# Mutating a minibinder against the InsH N-terminal domain-containing protein

The target is a bacterial transposase InsH N-terminal domain-containing protein, possibly represented here by a single domain. The binder is a helical minibinder of 69 residues.

Target sequence: MISDDLDLRQLTADLKHMLAPGEPVGYLRGKSLMRNLLVETKGFSELEAEELIDTLELRGFLRFLGDPTERSIADAHWEISPHS

Starting binder: QKLSLKEIAKLFRELLKKVPKKYYYPYYPYIQYATQIDDDDDEDDINILQRQLLLFQEKVAIIERERQQ

Co-folded model of the target and the binder:
Amino acid sequence: MISDDLDLRQLTADLKHMLAPGEPVGYLRGKSLMRNLLVETKGFSELEAEELIDTLELRGFLRFLGDPTERSIADAHWEISPHS
Amino acid sequence: QKLSLKEIAKLFRELLKKVPKKYYYPYYPYIQYATQIDDDDDEDDINILQRQLLLFQEKVAIIERERQQ
């Protein structure tokens, strides 16, 4: 469930600000890192944070720069775009 | 209670059968990930996938519960 009360652009900007240059890397590892950041800094449950990260990806705010389905532990980076 | 990658992929597929297609993303890529990497390759990736499986199990339980209301 995605709440219209939640500012997805601001959430994306906050994520970008919390990440070092060159983070996140890997489809699974990168999503796990970002989910954990939301849990740790915003107080979401793990399930809420997981759904939020999936939503940001589907809406284009988070874009994985590789193929999540045809690679082993992908070493590609994520593009984080708060104004997507 | 660590699961093998093969068991994780099987359980994801079984859970997908219980939900409408709108819930398939991103679990289809997770299944393909589990089938492409070796069980002994990286314990961190296995742990991540197992955690994703547990979260999906919780989500499916919520979905099934709501359908029965």

The site combines a helical stretch bearing Y27, L28 and the basic R29, K31 and R35, a largely acidic stretch from E46 to L58, and a loop around T69 and R71. The starting design, which is the first lead, meets it through helices 2 and 3 and the loop between them. All structures and binding effects described here, however plausible, are computed rather than measured.

## Q52K

For the Q52K mutant, the predicted strength of binding grows greatly. In binder helix 3, a hydrogen bond to target E50 becomes a salt bridge. This charge pairing apparently outweighs both the lysine's proximity to target R35 and the loss of binder D45's bridge to target R29. The mutant becomes the current lead.

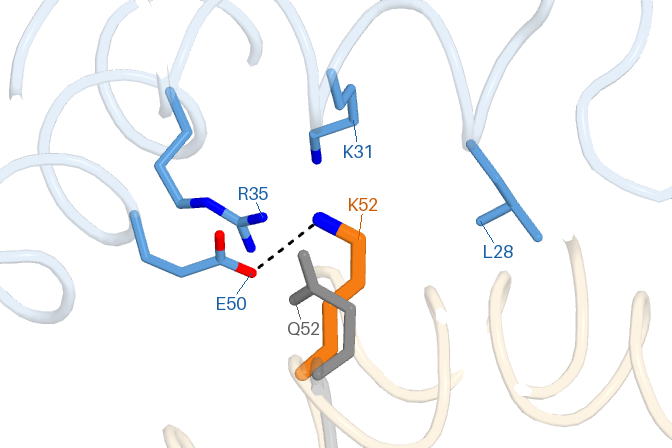
Q52K beside target L28, K31, R35 and E50, with the old side chain gray, the new one orange and target residues blue. Dashes in these pictures mark polar contacts in a single prediction; some don't hold up in repeat predictions, and the text doesn't count them.

## L5K/D38S/D45H/K59N

This mutant is expected to lose much of its affinity. Binder positions 38 and 59 exchange salt bridges with target R71 and E51, respectively, for hydrogen bonds. Weaker charge attraction may be responsible, though no mutation is isolated. The current lead stands.

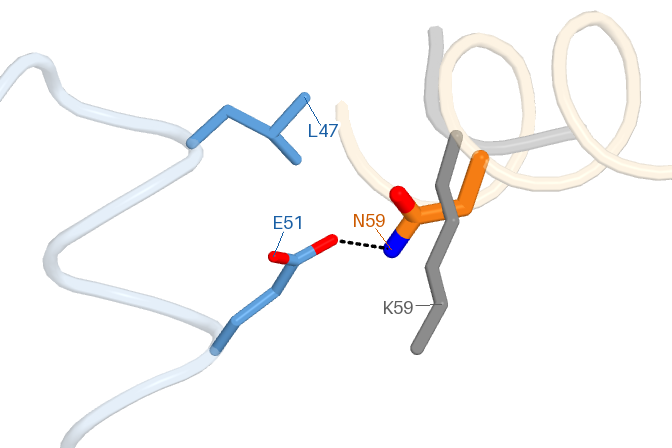
K59N beside target L47 and E51.

## P26I

Under P26I, computed affinity holds steady. In helix 2, isoleucine keeps proline's contact with target D54 and also reaches L58, but binder Y25 loses target E57. Gains and losses may cancel, and the mutation is not adopted.

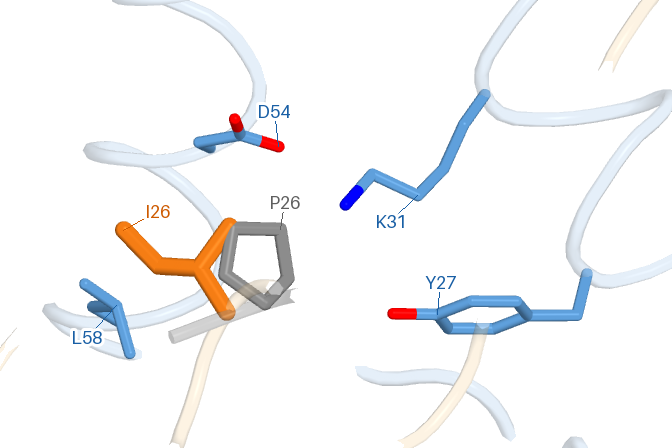
P26I beside target Y27, K31, D54 and L58.

## L5Y/Y33E/Q36H/D45W

For this combination, the prediction is a severe impairment. In the current lead, binder Y33 and D45 lie against target L28, while Q36 hydrogen-bonds to the target loop's backbone. Replacing an aromatic ring with a carboxylate beside a leucine is plausibly costly, but the mutant cannot be placed reliably, so its contacts are unknown. It is discarded.

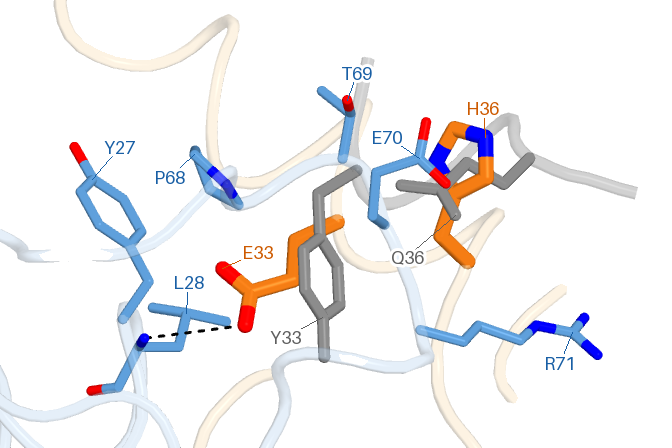
Y33E/Q36H with target Y27, L28 and P68 to R71.

## A9I/L11K/P26L/Q36R

For this mutant, the modelled strength of binding shrinks. Binder R36 rests on target T69 without glutamine's hydrogen bonds to the backbone of T69 and R71. Binder L26 still meets target D54, and positions 9 and 11 in helix 1 make no lasting contact. The cause cannot be assigned, and the current lead remains.

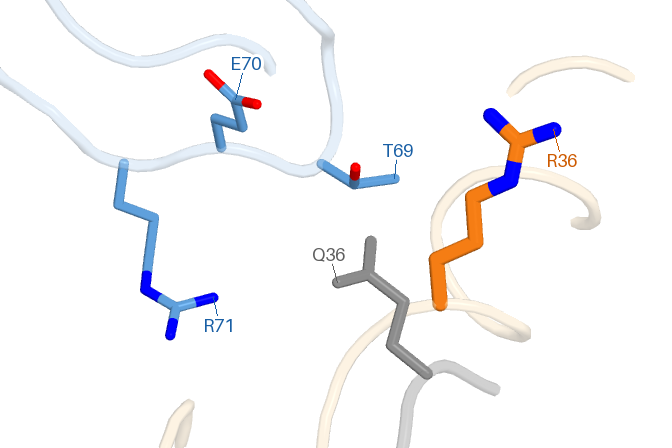
Q36R beside target T69, E70 and R71.

## Y25P/P26N/Q36R/D38N

This mutant is predicted to keep the affinity of the current lead. Binder position 25 gives up target E57, and position 38 releases target R71. In possible compensation, binder N26 reaches target L58, R36 hydrogen-bonds to target T69, and binder D42 takes over the bridge to R71. Nothing is carried forward.

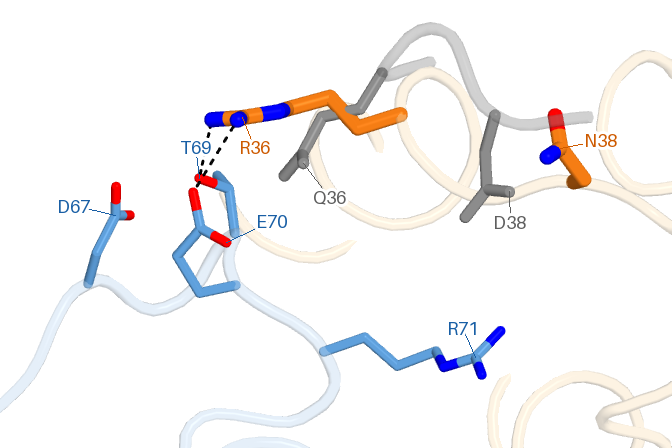
Q36R/D38N beside target D67, T69, E70 and R71.

## Y25R/D38N/D41A/K52N

Under these mutations, predicted affinity goes down sharply. Binder N52 hydrogen-bonds to target R35 instead of pairing with E50, while positions 25 and 38 lose most of their contact. Since the previous mutant tolerates similar losses at 25 and 38, removal of the lysine is the likelier cause. The mutant is set aside.

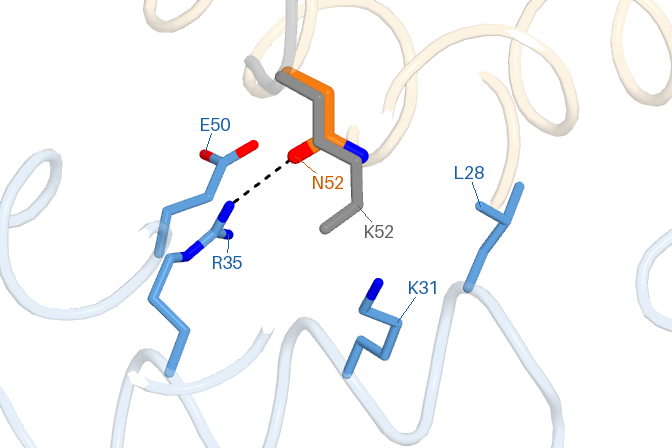
K52N beside target L28, K31, R35 and E50.

## I48A/L49W/K52D/L55N

A large impairment is the computed outcome here, and the current lead is retained. The original helix 3 residues cover target L28, R29, S32, E46, L47 and E50. No dependable arrangement emerges for the mutant, but it presumably sacrifices nonpolar packing at binder positions 48 and 55 and brings an acid near target E50.

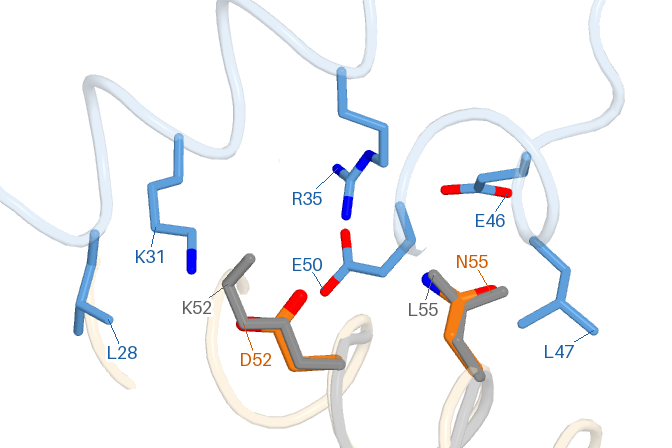
K52D/L55N, laid onto the earlier design's pose, with target L28, K31, R35, E46, L47 and E50.

## Y30F/A34G/D41A/I48M

For this mutant, the predicted strength of binding shrinks markedly. Lacking a hydroxyl, binder F30 loses the hydrogen bond to target K31, and it also leaves target Y27. Binder M48 keeps target S32 but not L28 or R29, and the backbone at position 34 releases target R71. The whole binder shifts, suggesting that some of these contacts hold it in position. The mutations are dropped.

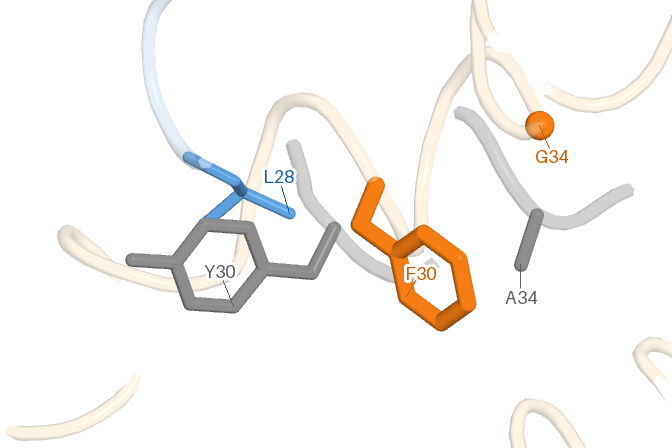
Y30F/A34G near target L28, with the old binder laid onto the new pose.

## L55R

The L55R mutant is expected to lose a great deal of affinity. Binder L55 sits against target E46, L47 and E50, whereas the arginine mutant has no reliable placement. Although nearby acids might seem to invite a cation, this spot probably needs a compact nonpolar group against L47 and the glutamates' methylenes. Leucine stays.

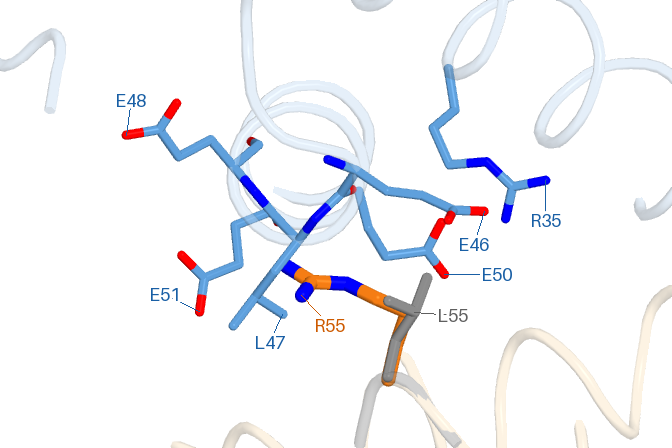
L55R, laid onto the earlier design's pose, with target R35, E46, L47, E48, E50 and E51.

## D38Y

Under D38Y, modelled affinity is essentially level. This binder loop position loses its salt bridge to target R71, but tyrosine still lies against that arginine and hydrogen-bonds to the backbone of target S72. The charge pair thus seems replaceable. The current lead is unchanged.

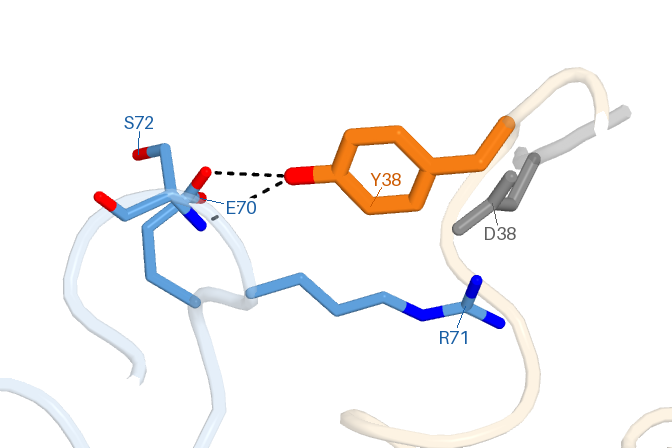
D38Y beside target E70, R71 and S72.

## P26I/P29I/Q36R/D44E

For this set, the prediction is an improvement. In helix 2, I26 extends from target D54 to E57 and L58, and I29 settles against target Y27 and P68, where proline made only glancing contact with the site. Binder R36 concentrates its hydrogen bonds on target T69, and the longer E44 forms a new salt bridge to target R29. P26I alone is neutral, so the gain probably requires one or more of the other mutations. All four enter the current lead.

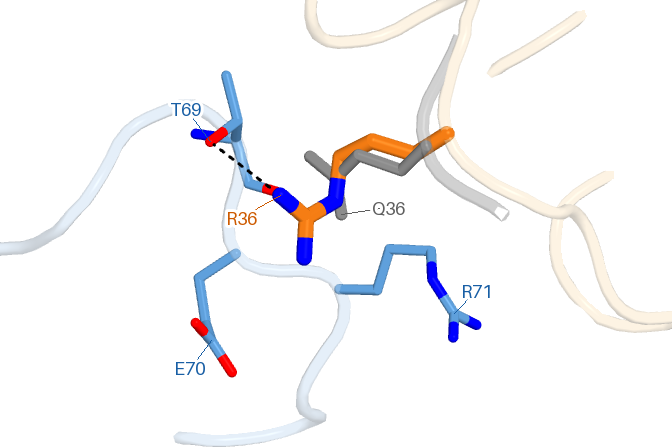
Q36R beside target T69, E70 and R71.

## L11K/K22S/Y27R/I37L

For this mutant, the computed strength of binding shrinks steeply. The binder backbone at position 37 loses its hydrogen bond to target R71, and the unmutated I26 leaves target D54, E57 and L58. The other mutated binder residues had little or no target contact, so an indirect effect on helix packing is possible. The mutant is not kept.

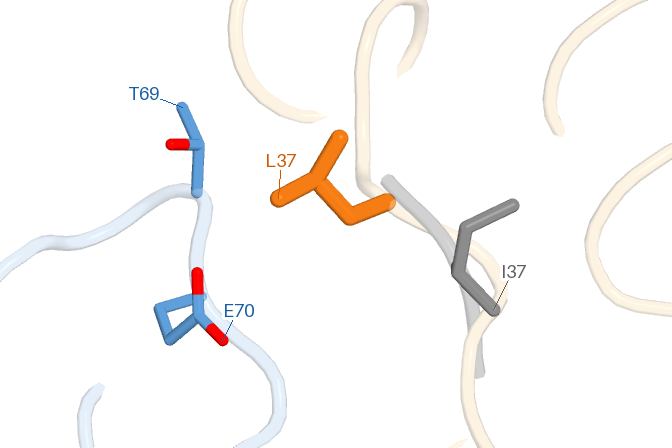
I37L near target T69 and E70, with the old binder laid onto the new pose.

## Y25F/D42N/L55K/K59R

This mutant is predicted to lose substantial affinity. Binder K55 only grazes target L47, abandoning leucine's broader packing, and binder R51 loses its bridge to target E46. F25 still meets target L58, and R59 gains salt bridges to target E51 and D54, without rescuing the design. As with L55R, losing the leucine is the likely liability. The current lead holds.

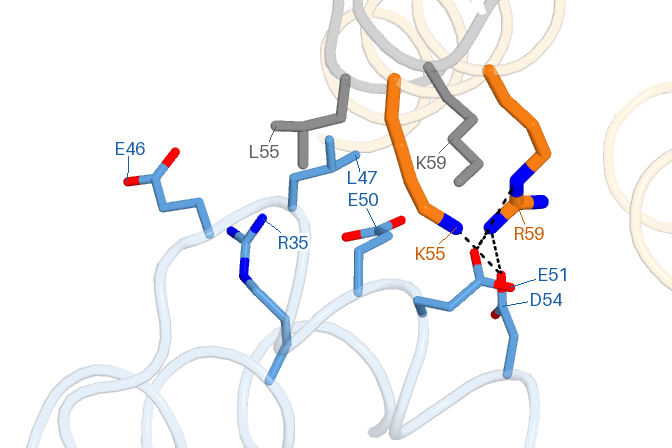
L55K/K59R beside target R35, E46, L47, E50, E51 and D54.

## R13E/E44D/I48Y/K52D

Under these mutations, expected affinity goes down heavily. Binder D52 pairs with target R35 rather than E50, and the shorter D44 no longer reaches target R29, while Y48 keeps isoleucine's partners. The new bridge apparently cannot repay the losses, although the effects are not separable. The mutant is rejected.

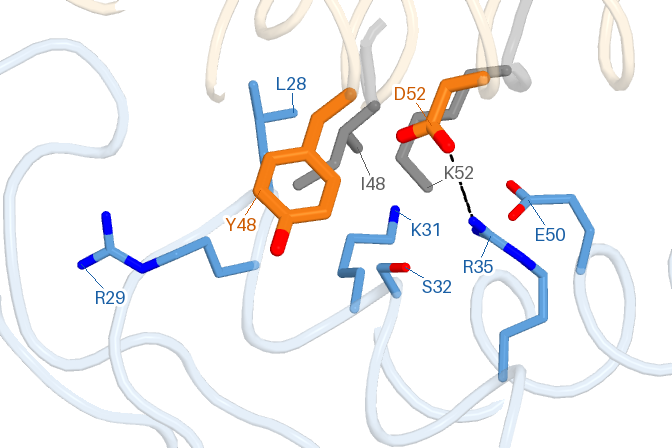
I48Y/K52D beside target L28, R29, K31, S32, R35 and E50.

## I37A

I37A is predicted to make little difference. The binder loop loses its backbone hydrogen bond to target R71, which alanine only brushes. That bond therefore seems dispensable, and its loss alone is unlikely to explain the decline of L11K/K22S/Y27R/I37L. Isoleucine is retained.

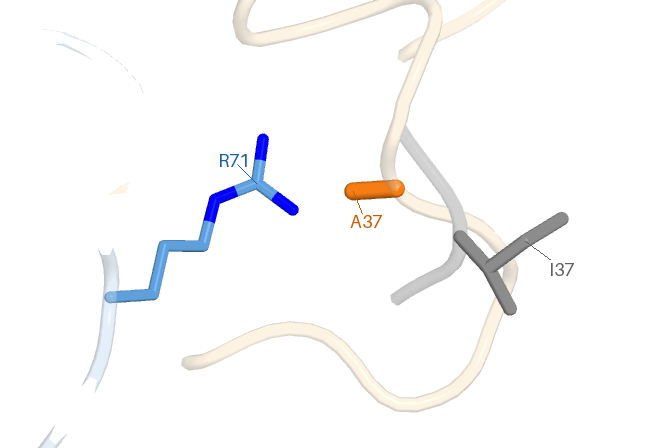
I37A beside target R71.

## P26I/P29I/Q36R/D44E/Q52K

The best design overall carries these five mutations. It is predicted to bind far more strongly than the starting design, and its interface is modelled with confidence.

Final binder: QKLSLKEIAKLFRELLKKVPKKYYYIYYIYIQYATRIDDDDDEEDINILQRKLLLFQEKVAIIERERQQ

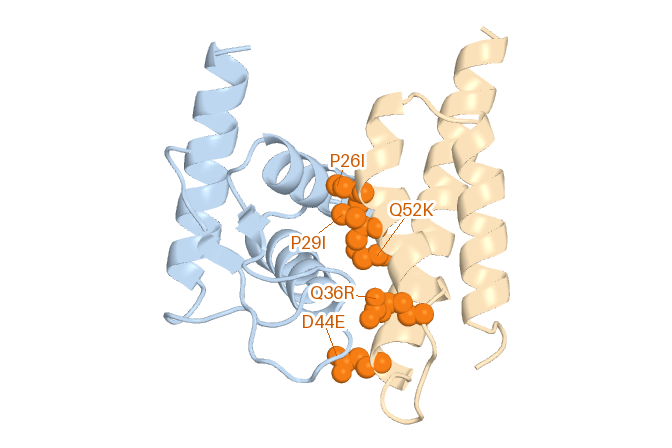
The final complex, with the target pale blue, the binder pale orange and side chains that differ from the start as orange spheres.

The predictions most clearly favor lysine at binder position 52, paired with target E50, and leucine at 55, against target L47; single mutations support both. Evidence from combined mutations also favors keeping binder Y30, Y33 and I48 around target L28, with Y30's hydroxyl available to target K31. Isoleucines at 26 and 29, arginine at 36 beside target T69, and a glutamate at 44 long enough to reach target R29 are favored as a group. Binder loop positions 37 and 38 appear more permissive.

The predictions argue against charged or polar residues at 55, asparagine or aspartate at 52, and changes that strip the packing around target L28. Despite its many charges, this target appears to reward a salt bridge most when the nonpolar contacts beside it are preserved.